Editing a minibinder against a Rhodococcus TetR/AcrR regulator

A tyrosine, surrounded by aromatic side chains from the starting binder, stands out at this site on a TetR/AcrR family transcriptional regulator from Rhodococcus. The binder has 82 residues in three helices. All structures and binding changes here are computed from modelled interfaces, and none is measured.

Target sequence: MTNDEDTHASIVAAAVAVIAETGYASASLTTVAERADVPEATVVGLFGNKPTLIAMTMGWMYGDLAHYVGARLEGEPEGLPKIQAYIRAMNRYFFDNPGHIRVMGEVIGSGELVGPPGDQPATRRWQSVADMLAEGQRNGVLGKFDPRAVAIVIGGAIDGLLVEWTTDSSFDLIAATEELARMVSVLTRDAAFTQG

Starting binder: RRRRRRRRKEYRKEAEEAIEEILEEIEDFFSSSSFGFGGDFWFVFDYVLRFFRRLIRRVPDDDNEHILRSLRYYLAYLKSLS

In silico complex, binder last:
Amino acid sequence: MTNDEDTHASIVAAAVAVIAETGYASASLTTVAERADVPEATVVGLFGNKPTLIAMTMGWMYGDLAHYVGARLEGEPEGLPKIQAYIRAMNRYFFDNPGHIRVMGEVIGSGELVGPPGDQPATRRWQSVADMLAEGQRNGVLGKFDPRAVAIVIGGAIDGLLVEWTTDSSFDLIAATEELARMVSVLTRDAAFTQG
Amino acid sequence: RRRRRRRRKEYRKEAEEAIEEILEEIEDFFSSSSFGFGGDFWFVFDYVLRFFRRLIRRVPDDDNEHILRSLRYYLAYLKSLS
Repeated sequence: MTNDEDTHASIVAAAVAVIAETGYASASLTTVAERADVPEATVVGLFGNKPTLIAMTMGWMYGDLAHYVGARLEGEPEGLPKIQAYIRAMNRYFFDNPGHIRVMGEVIGSGELVGPPGDQPATRRWQSVADMLAEGQRNGVLGKFDPRAVAIVIGGAIDGLLVEWTTDSSFDLIAATEELARMVSVLTRDAAFTQG
Repeated sequence: RRRRRRRRKEYRKEAEEAIEEILEEIEDFFSSSSFGFGGDFWFVFDYVLRFFRRLIRRVPDDDNEHILRSLRYYLAYLKSLS
């Protein structure tokens, strides 16, 4: 590990903190450099400008989320246990890192990374959940249903719980996540158990 | 003058290719089983990838050096997670 790699990571962490605490508009190369305890010239030398720093910061947060969730799915049996682990990991991540969801919202809301009309993300939201559900169906451990439709419902519920929690800090996100995990067990039961 | 314009065009093309290769390697990293499960926030990262792809098409000079360096550090970070 080089000193430049540590400095790059520290500046990214500082950018997250600044945006989470004071909002996207207040973040600058200067305020981030002050937070990271490095000269502004160092931030300019590594990132060039605010849009590039912010894009790298968003990438870093996504990598951290993906690693966190992936680690918690590793070793889980296919089917219900893996789906429930996913739901729990997603909401636990943001419960433990509330600044990260604010940063994502602030940056997307700013339009900083948004391109011209017609150059928008190719959104396949909840496809990873759909793939997990379909795999459980192929292996005979989940029941009969439309895996894409059910994945979108599960994903909407994850989003809805997170939105409620960010607007009302008294909302018990972790308990609500367990309710969602219980509902998913009912939704995905093997058809052989269900008479009809 | 034709020779100088051809060399600058080739440097720009080389930098664009290097950045695209790094972005593809990053995409491939997230396609692995362990790291694919953040995909429901992929739209956030897709904004990042599209931003860099748009940026490299607009830069006519050597400003791509810090972009390449940042992407390489990011890729190193990702690999350290495994």

That tyrosine is target Y62. Every edit is made to the binder, beginning with the starting sequence as the running best.

1. The edits are D40->F, S70->N and Y77->N. D40 rests on target W126, S70 touches target L46 and M56, and Y77 lies against target W60. Together they hurt predicted binding and are dropped. F40 moves to target M104 and I108, N70 keeps serine's contacts, and N77 has no steady partner. Their effects cannot be separated here.

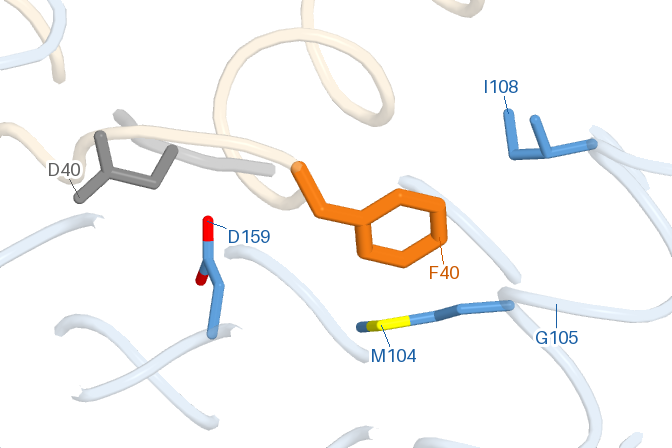
D40->F near target M104, I108 and D159, with the old side chain gray, the new one orange and target residues blue. The close-ups each come from a single predicted structure, whose polar contacts are dashed; a bond that most other predictions lack is treated as absent in the text.

2. This design combines W42->F, R50->F and S70->W. W42 lies on target Y62, R50 forms a salt bridge with target D119, and S70 hydrogen-bonds to the target L46 backbone. The binder is probably weaker than the running best, by the model's estimate. All three interactions vanish, and new ring contacts, including F50 on target V114, apparently fail to compensate.

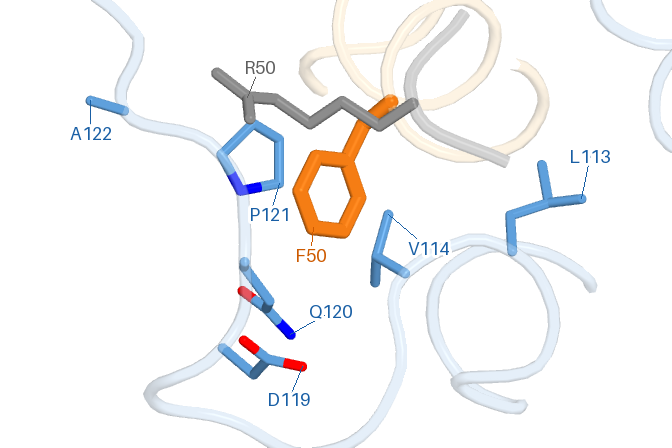
R50->F beside target V114, D119 and P121.

3. H66->A trims a helix 3 histidine that touches target F47 and G48 and hydrogen-bonds to the F47 backbone. Predicted affinity stays about level, and H66 remains. Alanine still touches target F47, while binder D63 gains a hydrogen bond to target N49, perhaps offsetting the one lost.

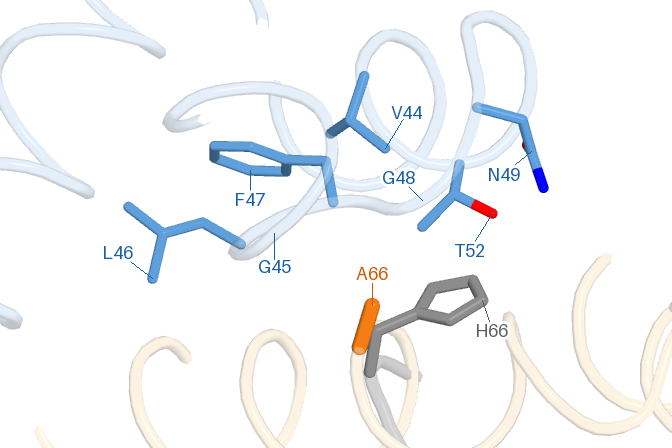
H66->A near target F47, G48 and N49.

4. F51->W enlarges a helix 2 ring seated against target P51, A55 and L113. It leaves an about equally good binder in the prediction and is not adopted. Tryptophan adds target T52 to those neighbours, with no evident benefit.

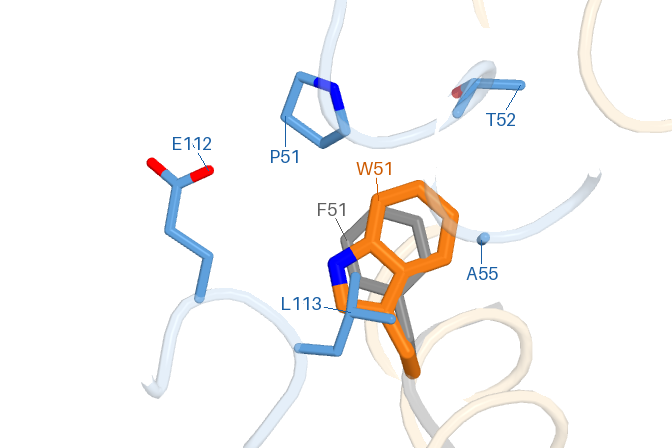
F51->W among target P51, T52, A55 and L113.

5. R54->K replaces a helix 2 arginine that pairs with target D119 and hydrogen-bonds to the target L113 backbone. The modelled association hardly changes, so R54 stays. Lysine loses the salt bridge and bonds to the target V114 backbone instead. New hydrogen bonds from binder D40 and Y77 may make up the difference.

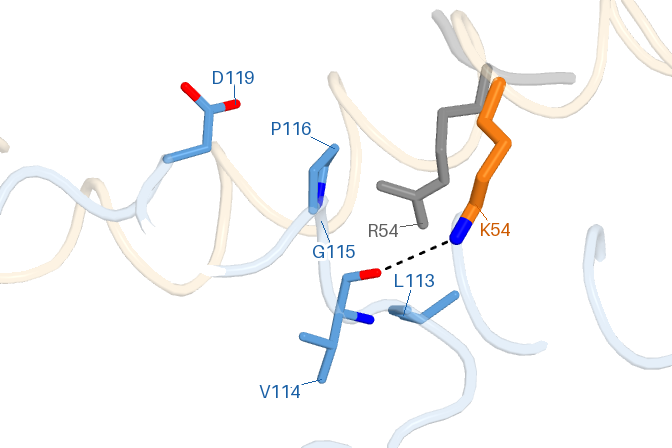
R54->K beside target L113, V114 and D119.

6. D40->F alone replaces the helix 2 aspartate next to target W126. The takeaway is that predicted binding deteriorates, and D40 stays. The ring again leaves the loop for target M104 and I108, with a backbone hydrogen bond to target D159. A small acid seems better suited to this arginine-bearing loop, and this edit could account for the loss in design 1.

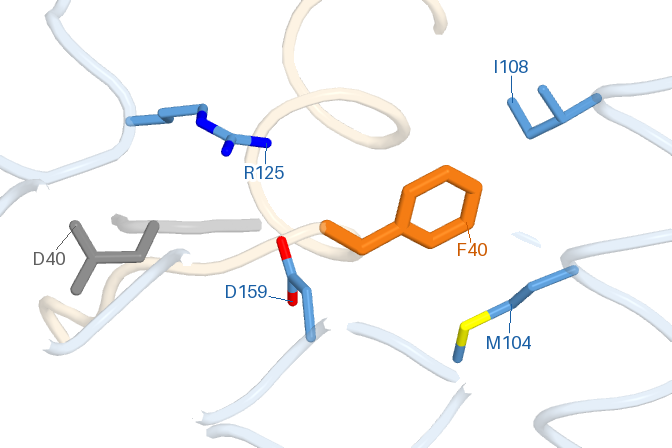
D40->F near target M104, I108, R125 and D159.

7. Next come G39->D, F43->M and Y77->H. Loop residue G39 has no lasting partner, F43 grazes target P121 and T123, and Y77 rests on target W60. The set neither helps nor hurts predicted binding and is left behind. D39 reaches target R125 and Q127, M43 meets target P121, and H77 adds a hydrogen bond to target D64. The extra contacts do not explain the flat result.

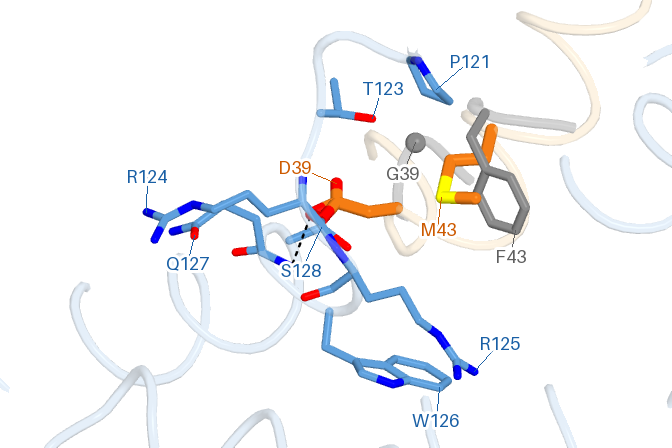
G39->D and F43->M along the target loop from P121 to S128.

8. Y47->M replaces a helix 2 ring touching target I108, L113, V114 and P121. Carrying it, the binder is predicted to be stronger and becomes the running best. Methionine keeps only target L113. A flexible, nonpolar chain may fit more comfortably than a rigid ring with a hydroxyl, though the contacts alone do not explain the gain.

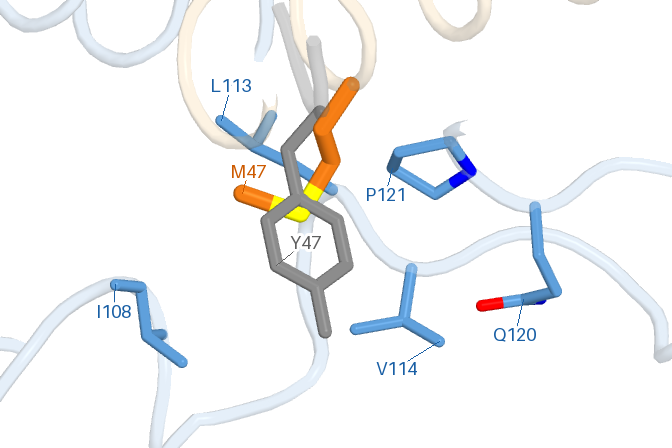
Y47->M near target I108, L113, V114 and P121.

9. The edits are V44->D, S70->N and Y73->R. V44 brushes target M58 and I108, S70 touches target L46 and M56, and Y73 covers target D4, E5, H8 and L46. Computed affinity stays roughly level, and none is kept. D44 meets target P121, N70 adds a hydrogen bond to target H8, and R73 touches target E5, H8 and W60. Gains and losses may cancel.

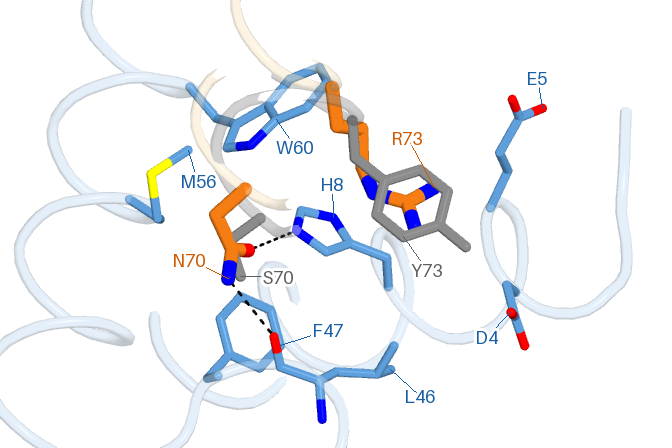
S70->N and Y73->R near target E5, H8, L46 and W60.

10. F51->W returns, now alongside M47, with the original phenylalanine still against target P51, A55 and L113. It leaves a weaker binder in the model, and F51 stays. Tryptophan again adds target T52. Binder positions 47 and 51 share target L113, so the larger ring's fit may depend on its neighbour, but the contacts show no clear cause.

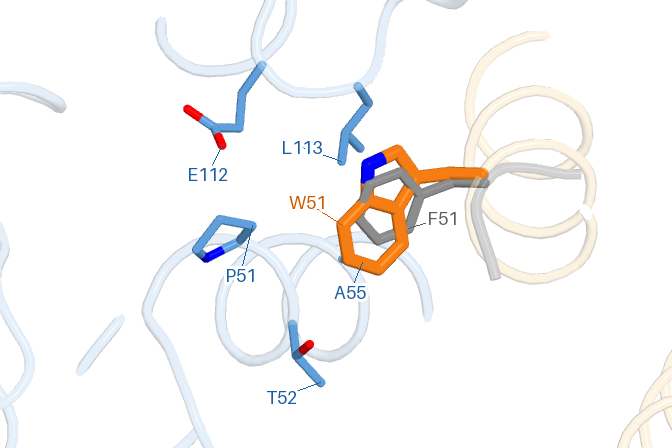
F51->W beside target T52, E112 and L113.

11. S70->N alone changes the helix 3 serine that hydrogen-bonds to the target L46 backbone and touches target M56. It strengthens the predicted association and joins the running best. Asparagine preserves both contacts and adds a hydrogen bond to target H8. Its longer amide probably bridges two polar partners where serine reaches one, a benefit that companion edits may have masked earlier.

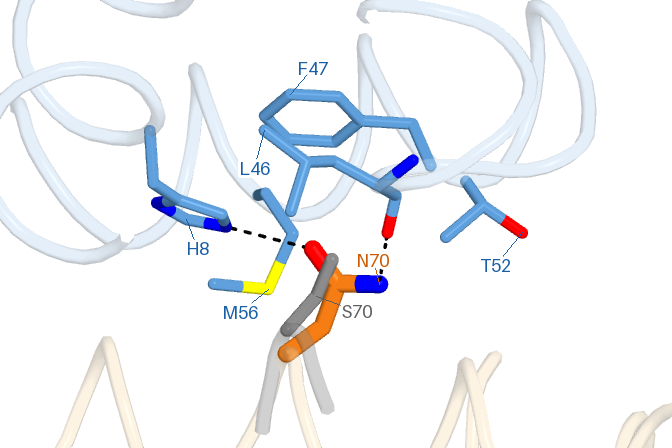
S70->N between target H8, L46 and M56.

12. This design combines F30->I, S34->D and V44->L. F30, in helix 1, lies on target Y62, G63 and A66, loop residue S34 skims target G70, A71 and E74, and V44 touches target M58. Predicted binding improves, and all three carry forward. I30 and D34 make no steady contact, L44 meets target Y62, and binder F41 shifts from that tyrosine to target A66, V69 and Y86. This repacking may be the reason, but no single edit can be credited.

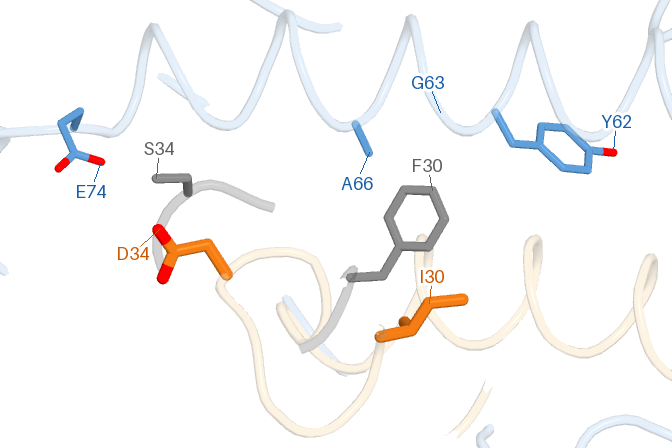
F30->I and S34->D near target Y62, G63, A66 and E74.

13. G38->Y adds a ring to a loop glycine that only grazes target S128. It hurts modelled binding and is dropped. Tyrosine reaches target L73, Y86 and M132, but binder F41 loses target Y86, and binder F45 loses target G63 and A66. The added bulk probably unseats rings that were already well placed.

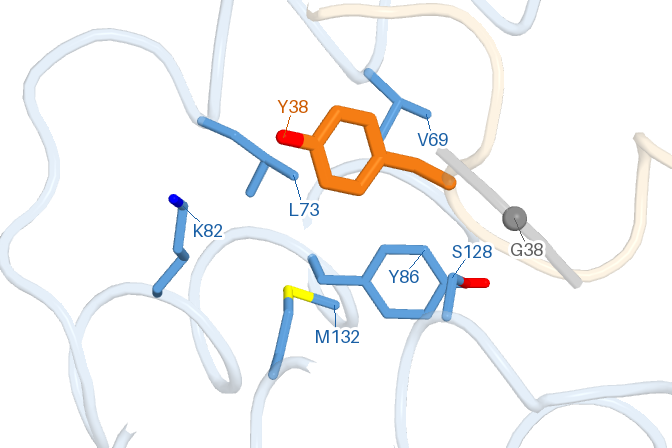
G38->Y among target L73, Y86, S128 and M132.

14. The edits are D40->L, R50->N and H66->A. D40 now forms a salt bridge with target R125, R50 pairs with target D119, and H66 hydrogen-bonds to the target G45 backbone. The binder is predicted to be much weaker, and the set is discarded. The pose shifts, L40 turns to target M104, N50 scarcely reaches the loop, and A66 loses contact. Removing both salt bridges plausibly loosens the hold on the loop.

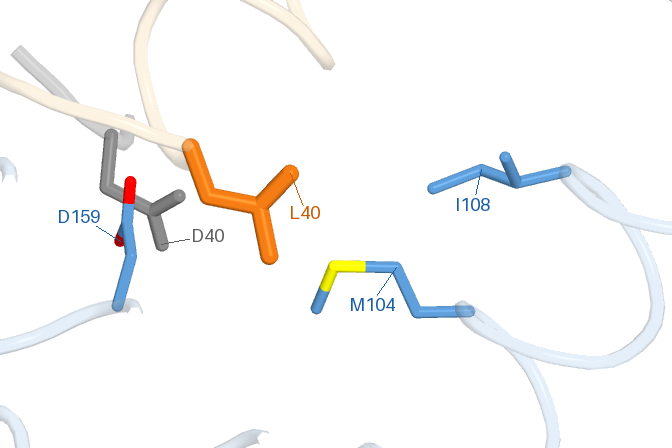
D40->L near target M104, I108 and D159.

15. D40->L alone removes the acid that pairs with target R125, rests on target W126 and bonds through its backbone to target S128. Predicted affinity falls sharply, so D40 stays. Leucine only brushes target Y86, R125 and S128. This edit suffices for a large loss, and both hydrophobic replacements at 40 suggest that the loop needs a polar, probably acidic, partner.

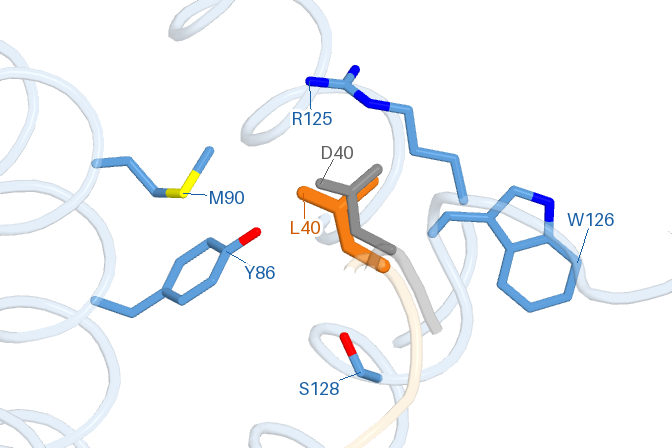
D40->L beside target Y86, R125, W126 and S128.

16. Next come G38->L, I67->N and N70->M. G38 skims target S128, I67 brushes target T52, and N70 hydrogen-bonds to target H8 and L46. They leave a far weaker binder in the prediction and are not kept. L38 meets target V69, N67 stays marginal, and M70 keeps nonpolar contacts but loses both hydrogen bonds. Binder F41 again loses target Y86. Lost polar bonds and crowding at 38 could both contribute.

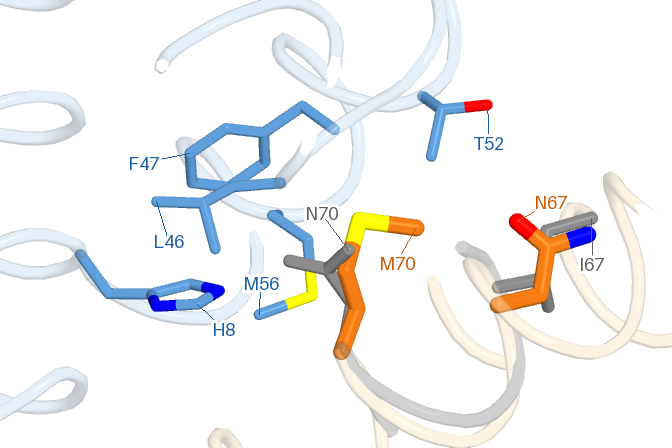
N70->M and I67->N near target H8, L46, T52 and M56.

17. The edits are F41->I, Y74->T and Y77->N. F41 nestles among target L65, A66, V69, Y86 and M90, Y74 covers target M56 and G59, and Y77 lies on target W60 and G63. The modelled association weakens greatly, and the running best stands. I41 no longer reaches target Y86 or M90, while T74 and N77 make only glancing contact. The shorter side chains probably leave these surfaces poorly covered.

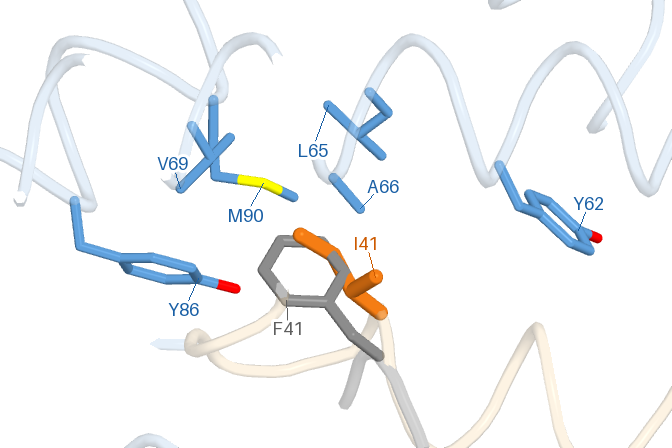
F41->I among target L65, A66, V69, Y86 and M90.

The overall best is design 12, carrying F30->I, S34->D, V44->L, Y47->M and S70->N. It is predicted to bind far better than the start, and its interface is modelled with confidence.

Final binder: RRRRRRRRKEYRKEAEEAIEEILEEIEDFISSSDFGFGGDFWFLFDMVLRFFRRLIRRVPDDDNEHILRNLRYYLAYLKSLS

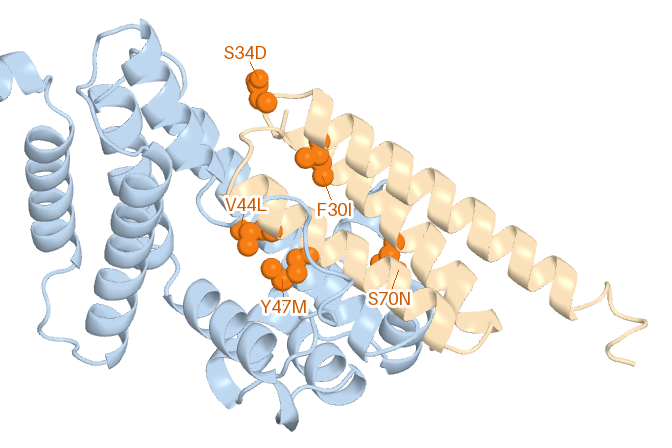
The final complex, with the target pale blue, the binder pale orange and side chains that differ from the start as orange spheres.

The predictions favor a hydrophobic helix 2 face with well-placed polar partners around it. The clearest single-edit evidence supports aspartate at binder position 40 beside target R125, methionine rather than tyrosine at 47 against target L113, and asparagine at 70 bridging target H8 and the L46 backbone. Binder L44, F45 and V48 cover target Y62, while F51 and F52 flank target A55.

Combined edits suggest, less firmly, keeping aromatics at binder positions 41, 74 and 77 and arginine at 50 opposite target D119. Lysine at 54 and alanine at 66 each appear tolerable. The predictions disfavor hydrophobic residues at binder position 40, bulk at 38, and tryptophan at 51 alongside M47, even where the larger side chain touches more of the target.